# Mutating a minibinder against a HIT domain-containing protein

The target is a HIT domain-containing protein from Methanosarcinaceae.

Target sequence: MDCIFCKIAKGEIPCFKVFEDGNHLAFLDISPCSDGHTVVIPKKHSVSFLDLNEKEAGELFSFVNAVSKKIYDPLSADGLTIGSNIYESAGQTVMHTHIHIIPRYEGDGGGSTHSVVCSAQSSDMNFLAQIHKKITESSRAE

Starting binder: RSYDEIMEELREALRRNLRMALLVMLELIKSFEDLERIARDMVEVLRDVGADGMVDFAAAVFENNGHPEYGRKLREWWNQ

In silico complex, binder last:
């Protein structure tokens, strides 16, 4: 299997390790967006965050919280952006579930999560109600 | 495929995609038996590309995969 994050988790490919527990590993992104840009992975292979059950998702984000606290002060970060690109259309290139922790610095020129994409059709309240209905009515088939 | 093709892939990856470069390094070590040649050729490619920052990672690929002697030799040859 050619998953680089699986190979990093097994120790076959080196990384700059930041933190680790029994099921998770954090290491520096080798092509960082900012100083201290860190990637967090579950060691067990899955393609995206959507593949995790509730316990796995909770444990992953508990670990993300711990890593965020660990890197924030030593880097003198002014903030953090935390996120995950799910599937190719959102820019996922390594098909192994991972969470980015991107330290932010005053004046870094970056945007917020509102600047990732701007394709919403409308903010009209009737349209928002239609979107809300589409989401909430489809989930009750179970 | 061939040793020379994979080594050229390494050269290209070092310029564009460091994650791919690490995968190619691992493939070389697992696919070919002449580890000394691989280590020497890696040093040459790293110099040609100017990828000084990848030297320790290249050595670690050898070390982490059961070949610490070639990780050490790679570092020695780099410093010559």
């Amino acid at each position: 299997m050619d998953c680089i994050f699986c190979k990093i988790a097994k120790g076959e490919i080196p990384c700059f390790k930041v933190f680790e527990d029994g099921n998770h590993l954090a290491f520096l992104d080798i092509s960082p967006c900012s100083d201290g840009h860190t990637v967090v992975i579950p060691k067990k292979h899955s393609v995206s965050f959507l593949d995790l059950n509730e316990k796995e998702a909770g444990e992953l984000f508990s670990f993300v919280n711990a890593v965020s606290k660990k890197i924030y002060d030593p880097l003198s970060a002014d903030g953090l952006t935390i996120g995950s690109n799910i599937y190719e259309s959102a820019g996922q290139t390594v098909m192994h579930t991972h969470i980015h922790i991107i330290p932010r610095y005053e004046g870094d020129g970056g945007g917020s999560t509102h600047s990732v994409v701007c394709s919403a059709q409308s903010s009209d309240m009737n349209f928002l109600a239609q979107i809300h209905k589409k989401i909430t009515e489809s989930s009750r088939a179970e | 495929r061939s040793y020379d093709e994979i080594m050229e892939e390494l050269r290209e990856a070092l310029r564009r995609n460091l994650r791919m470069a690490l995968l190619v390094m691992l493939e070389l070590i697992k696919s070919f038996e002449d580890l000394e040649r691989i280590a020497r050729d890696m040093v040459e490619v790293l110099r040609d590309v100017g990828a000084d920052g990848m030297v320790d990672f290249a050595a670690a690929v050898f070390e982490n995969n059961g070949h610490p002697e070639y990780g050490r030799k790679l570092r020695e040859w780099w410093n010559q």

Every structure and every change in binding described here comes from prediction, not measurement.

## 1. Is this binder improved by A60->Y?

Result: It appears not; predicted binding worsens sharply.

A60, on binder helix 4, rests against the target's P14. With tyrosine there, no reliable bound arrangement emerges. A likely reason is that the space beside the proline fits a methyl group but not an aromatic ring. The starting design remains the baseline.

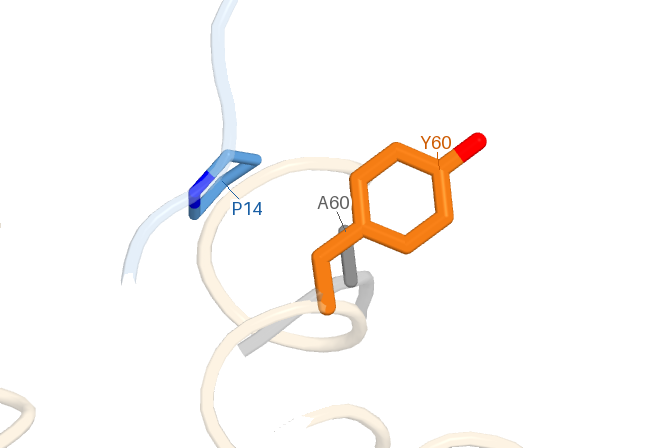
A60->Y beside target P14, with the old side chain in gray, the new one in orange and the target in blue. These views use one predicted model apiece and draw its polar contacts as dashes; the text goes by what most predictions agree on, which may be fewer bonds.

## 2. Would the R19->F variant bind better or worse than the baseline?

Result: Neither; it is predicted to bind about the same.

R19, on binder helix 2, touches target I4 and V94. Phenylalanine keeps I4 and trades V94 for F5, I8, F27, D29 and I30, while binder L23 loses its contact with I4. The ring reaches a largely hydrophobic patch, yet the wider contact brings no clear gain, so arginine stays.

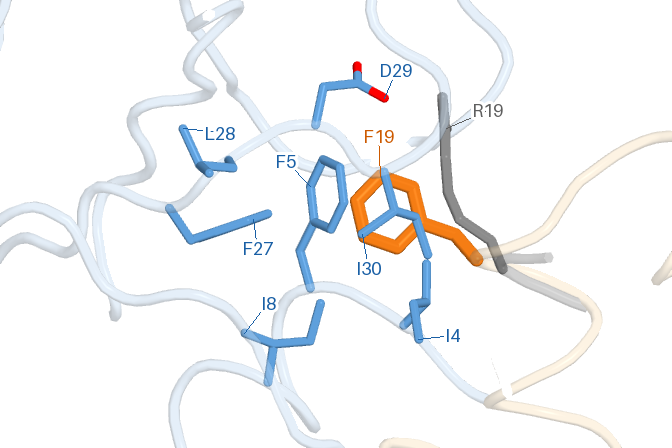
R19->F among target I4, F5, I8, F27, L28, D29 and I30.

## 3. How does N65->Q affect the thermodynamic favourability of binding?

Result: It is predicted to drop steeply.

N65, on binder helix 4, hydrogen-bonds to the backbone of target E12. Glutamine offers the same amide one carbon farther out, but the variant cannot be placed on the target with confidence. This suggests that the bond depends on precise reach. The mutation is dropped.

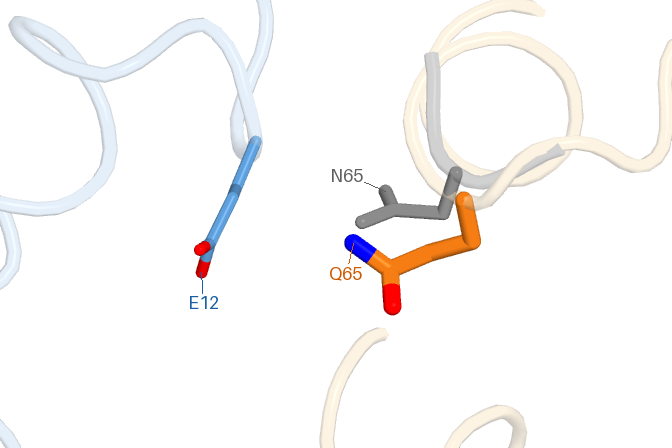
N65->Q near target E12, with the variant laid onto the earlier design's pose.

## 4. What is the verdict on N64->R?

Result: Beneficial, according to the prediction.

N64, also on binder helix 4, hydrogen-bonds to the backbone of target G11. Arginine preserves that bond and also lies against G11, E12 and P14. Its long side chain probably helps by covering more of this loop. The variant becomes the baseline.

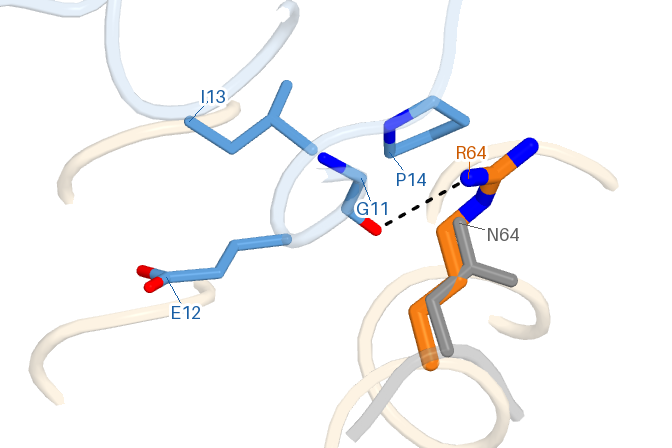
N64->R alongside target G11, E12, I13 and P14.

## 5. Do L23->I, K30->R and R64->K together gain affinity?

Result: No, they reduce predicted affinity.

On binder helix 2, I23 keeps target I4 but gives up leucine's contacts with K7 and I13, and R30 preserves the salt bridge to target E12. K64 still lies along the target loop but lacks the hydrogen bond to G11. Either loss could matter, and the baseline is unchanged.

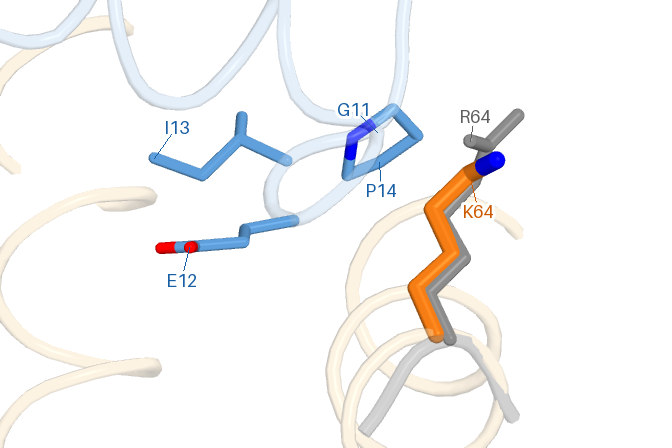
R64->K alongside target G11, E12, I13 and P14.

## 6. Is the binder improved by L22->P, L26->R and F57->D?

Result: It appears not; modelled binding is far worse.

On binder helix 2, L22 and L26 both meet target I13, and L26 also meets K7. F57, on helix 4, covers target P14, C15, F16 and I30. The variant finds no dependable binding position and is discarded. Proline may distort the helix, and the new charges would be costly to bury against nonpolar residues.

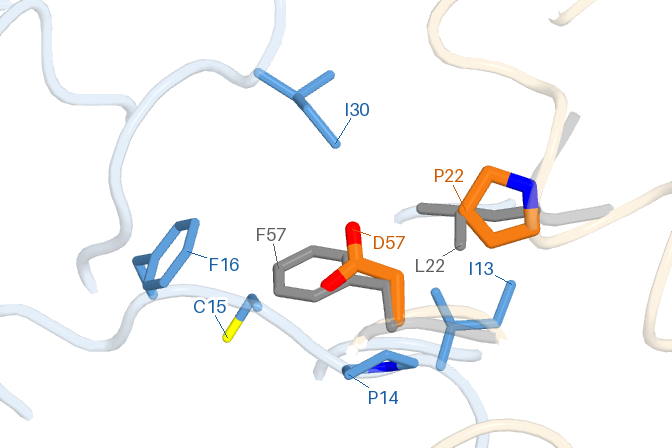
F57->D and L22->P, overlaid on the earlier pose, with target I13, P14, C15, F16 and I30.

## 7. Would the F57->L variant bind better or worse than the baseline?

Result: Worse, by prediction.

Leucine still touches target P14 and F16 but no longer reaches C15 or I30. Hydrophobicity alone seems insufficient here, as the broad ring spans more of the surface. The binder keeps F57.

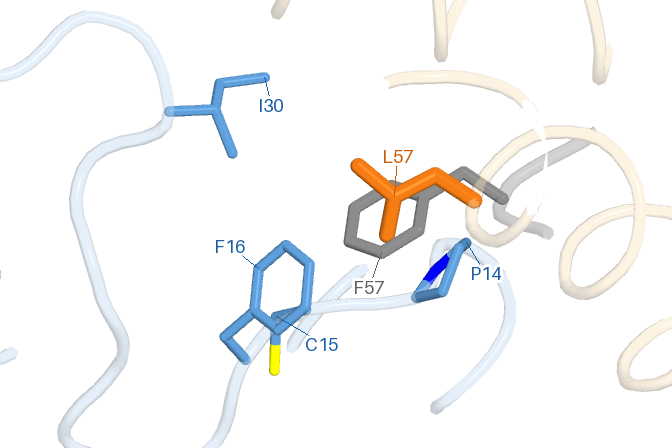
F57->L against target P14, C15, F16 and I30.

## 8. How do I6->A, R19->W and S31->G affect the favourability of binding?

Result: It is computed to go up.

In the current baseline, R19 touches target I4 and F5 and forms a salt bridge with D29. Tryptophan gives up the bridge and spreads across I4, F5, I8, F27, D29 and I30. Elsewhere, binder L23 loses target K7, binder F57 loses target I30, and binder E27 comes near the like-charged target D2.

Binder positions 6 (helix 1) and 31 (helix 2) make no lasting target contact before or after. Tryptophan is thus a tempting explanation, but it is not tested alone, and phenylalanine reaches the same residues without a gain. All three mutations enter the baseline.

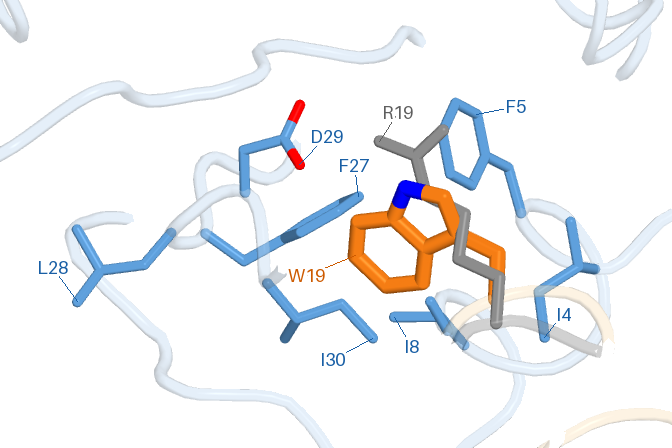
R19->W among target I4, F5, I8, F27, L28, D29 and I30.

## 9. What is the verdict on L22->A, L23->V and L26->M?

Result: Strongly detrimental to predicted binding.

Binder A22 still meets target I13, V23 settles on I4, and M26 adds E12 to K7 and I13. Farther off, binder W19 loses target I4 but hydrogen-bonds to D29, and F57 trades target C15 and F16 for I13. Smaller side chains on helix 2 may shift the whole fit, so the leucines stay.

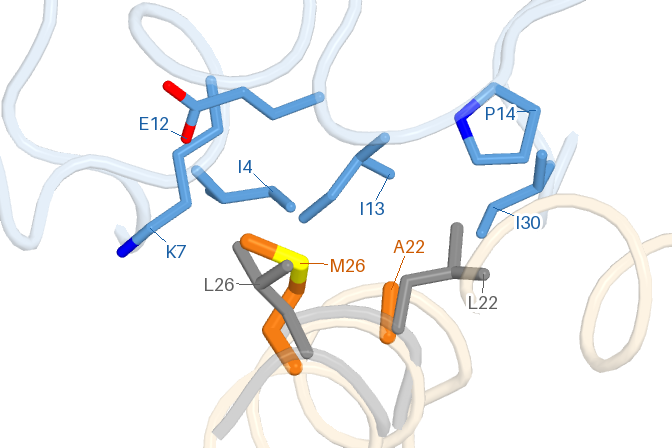
L26->M and L22->A with target I4, K7, E12, I13, P14 and I30.

## 10. Is L22->T with K30->R and A60->M a gain-of-affinity combination?

Result: No, expected affinity falls a long way.

Each position keeps its target partner: T22 meets I13, R30 pairs with E12, and M60 touches P14. The contacts do not explain the drop, though a polar threonine against I13 or crowding at P14 could contribute. The baseline stands.

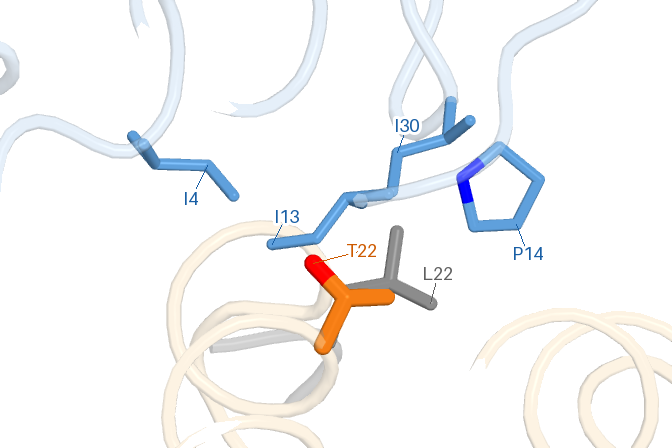
L22->T with target I4, I13, P14 and I30.

## 11. Is the binder improved by K30->F?

Result: It appears not; computed binding worsens greatly.

Binder K30 forms a salt bridge with target E12, despite sitting near the positive target K7. Phenylalanine makes no sustained contact with the target. The bridge seems to be worth more than any relief from repulsion, and lysine stays.

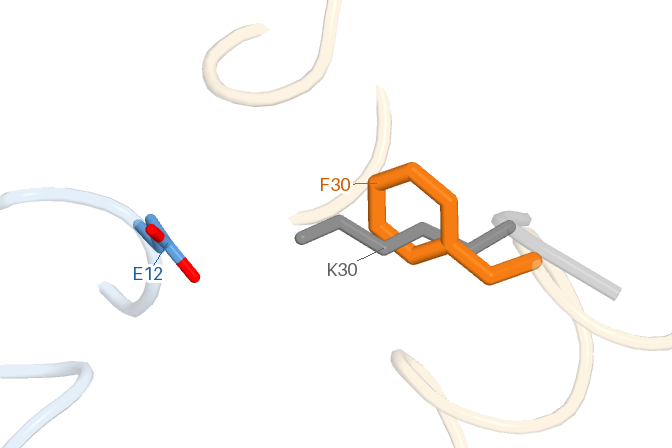
K30->F near target E12.

## 12. Would a variant with E27->R, F57->L and A60->V bind better or worse?

Result: Worse than the baseline, as modelled.

On binder helix 2, R27 turns a like-charge encounter with target D2 into a salt bridge. However, L57 loses target C15 and F16, keeping just P14, which V60 also touches, and binder R64 loses E12. F57->L is unfavourable alone in variant 7, making it a plausible contributor. None of these mutations is kept.

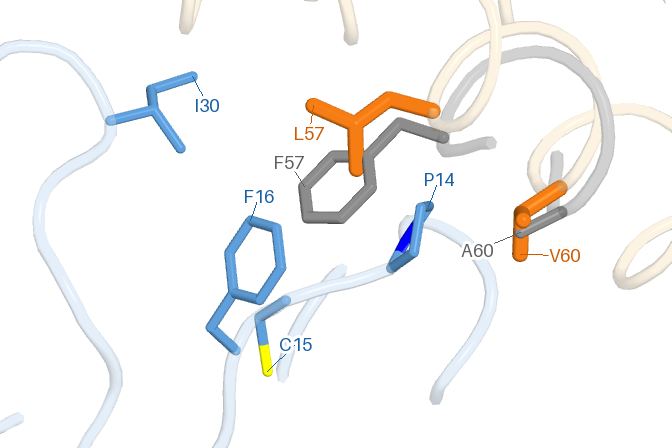
F57->L and A60->V against target P14, C15, F16 and I30.

## 13. How do L22->Y, L26->E and F57->D affect the favourability of binding?

Result: It goes far down in the prediction.

The original side chains together cover target K7 and the stretch from I13 to F16. Their replacements yield no convincing complex and are dropped. As in variant 6, charges replace hydrophobic contacts, and tyrosine may also be too bulky beside target I13.

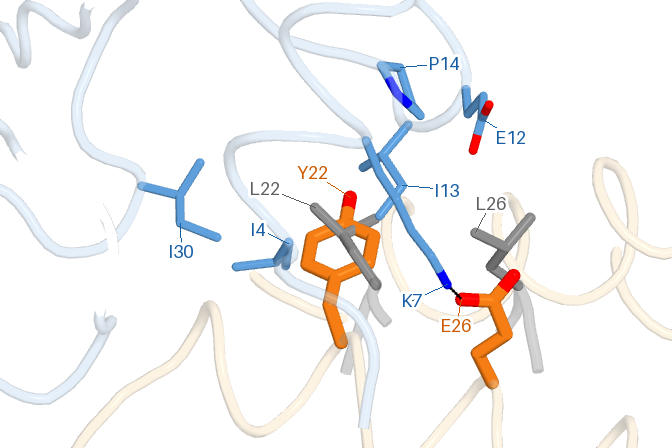
L22->Y and L26->E with target I4, K7, E12, I13, P14 and I30.

## 14. What is the verdict on L18->V, W19->Y and A60->M?

Result: Predicted to be highly detrimental.

On binder helix 2, V18 retains leucine's contact with target I30. Y19 hydrogen-bonds to the I30 backbone but loses target F27 and D29. M60 stays on target P14, while binder R64 loses its bond to G11. Reduced ring coverage and crowding at the loop are both possible causes. The baseline holds.

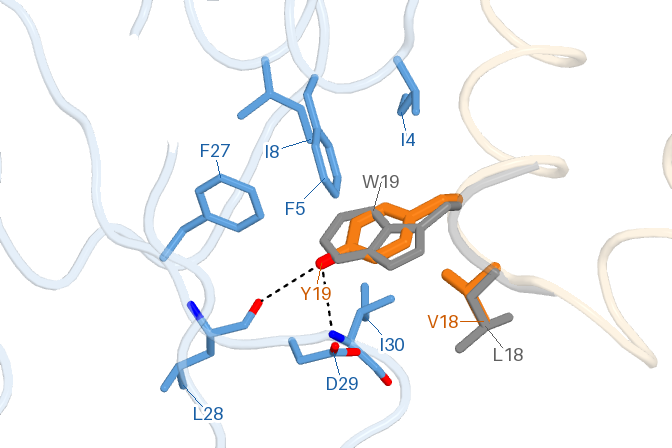
W19->Y and L18->V among target I4, F5, I8, F27, L28, D29 and I30.

## 15. Do L35->K, A60->G and R64->N together gain affinity?

Result: Yes, predicted affinity improves.

Position 35, on binder helix 3, has no steady target contact either way. G60 only grazes target P14, and N64 keeps the G11 hydrogen bond and E12 contact while releasing P14. Binder L26 gains target E12, F57 trades target C15 for I30, and binder E27 no longer sits close to target D2.

Arginine outperforms asparagine in variant 4, so the reversion may not be what helps. Glycine might let the helix settle differently against the loop, but its effect is not isolated. All three mutations carry forward.

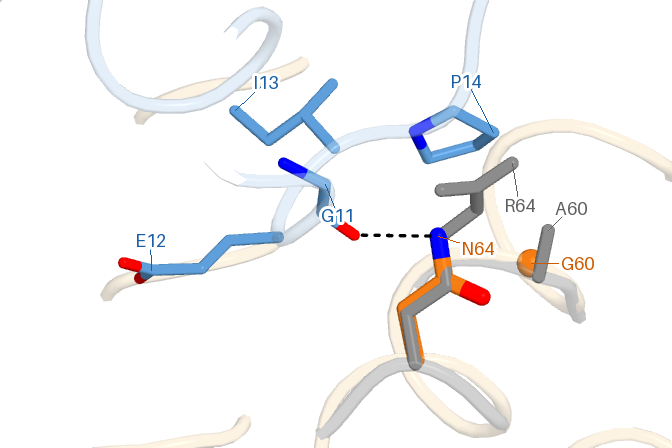
R64->N and A60->G alongside target G11, E12, I13 and P14.

## 16. Is the binder improved by N65->L?

Result: It appears not; predicted binding weakens.

Leucine is close to asparagine in size, but its side chain cannot hydrogen-bond to the backbone of target E12 and merely brushes that residue. Together with variant 3, this suggests that both polarity and length matter. N65 stays.

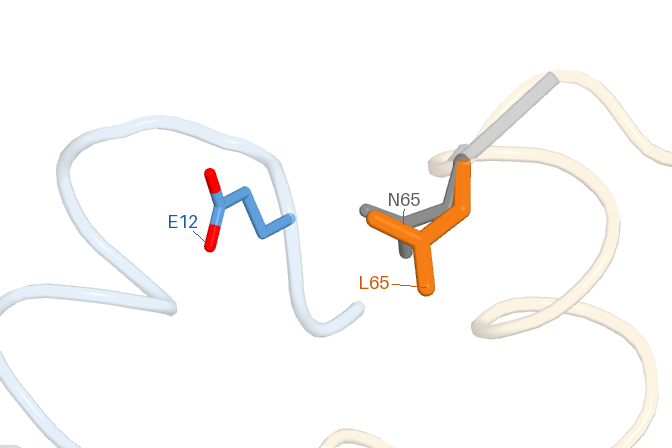
N65->L near target E12.

## 17. Would a variant with L22->P, L23->A and K30->R bind better or worse?

Result: It is expected to bind far worse than the baseline.

P22 still touches target I13 and R30 still pairs with E12, but A23 only skims I4 and I13, where leucine rests on D2 and I4. Binder L18 loses target I30, W19 loses I4, and L26 loses E12, although binder N17 gains hydrogen bonds to target I30 and S31. Helix 2 may be distorted or repositioned, and the variant is set aside.

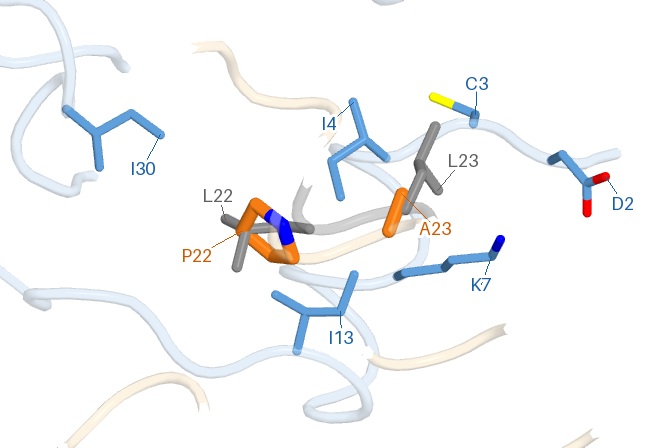
L23->A and L22->P with target D2, C3, I4, K7, I13 and I30.

## 18. How do L22->Q, L23->P and F57->L affect the favourability of binding?

Result: It is computed to fall sharply.

Q22 keeps target I13 and adds a hydrogen bond to the P14 backbone, P23 trades target D2 for I13, and L57 loses I30. Binder W19 also swaps target I4 for V94. A proline within the helix and weaker hydrophobic packing plausibly outweigh the new bond. The baseline is retained.

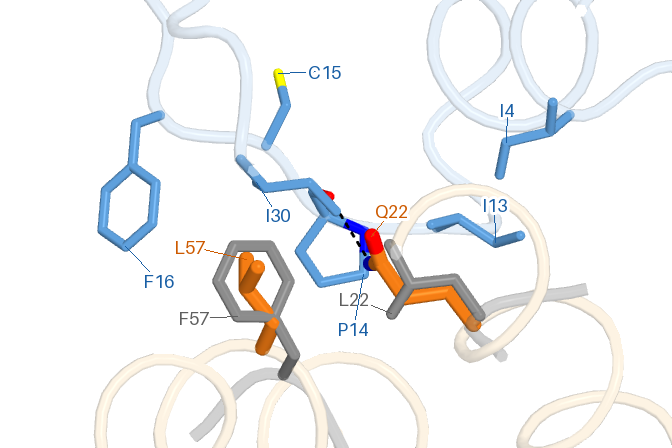
F57->L and L22->Q with target I4, I13, P14, C15, F16 and I30.

## 19. Is V61->Y a gain-of-affinity mutation?

Result: No, it greatly reduces predicted affinity.

V61, on binder helix 4, sits against target P14. Tyrosine leaves the binder without a well-defined position on the target, just as it does at position 60. There is probably too little room for the ring, and valine stays.

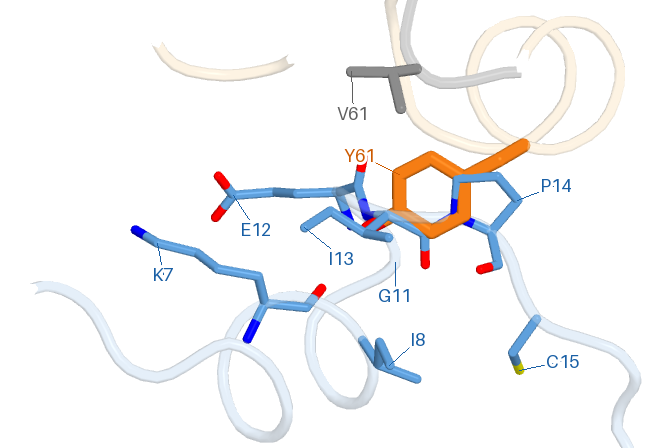
V61->Y, overlaid on the earlier pose, with target K7, I8 and G11 through C15.

## What this target wants from a binder

The best design is variant 15, which differs from the start by I6->A, R19->W, S31->G, L35->K and A60->G. It is predicted to bind far better than the starting binder, with a confidently modelled interface.

Final binder: RSYDEAMEELREALRRNLWMALLVMLELIKGFEDKERIARDMVEVLRDVGADGMVDFAAGVFENNGHPEYGRKLREWWNQ

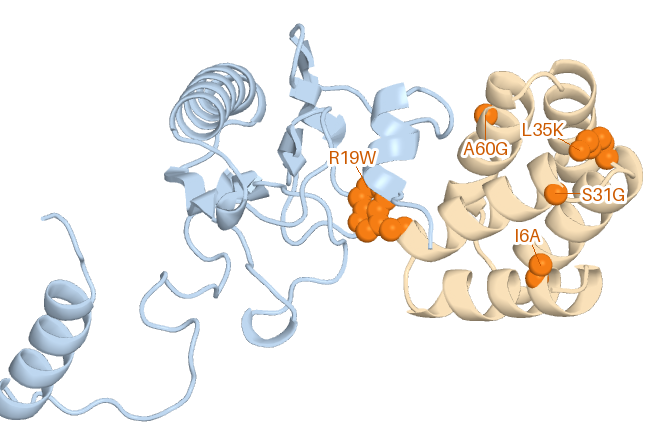
The final complex, with the target in pale blue, the binder in pale orange and side chains that differ from the start as orange spheres.

On binder helix 2, the predictions favour a hydrophobic face. W19 covers the target patch around I4, F5, I8 and F27, while leucines at 18, 22, 23 and 26 meet target I30, I13 and I4. A positive side chain at binder position 30 pairs with target E12.

On helix 4, they favour a broad aromatic F57 over target P14 and F16, with small residues at 60 and 61 beside P14. Position 64 does well with asparagine or arginine bonding to the target's G11 backbone, and position 65 prefers asparagine for the E12 backbone.

The predictions argue against bulk at binder positions 60 and 61, shrinking F57, replacing N65 or removing the K30 salt bridge. Prolines in helix 2 and charges at 26 or 57 also look best avoided, although that evidence comes only from combined mutations.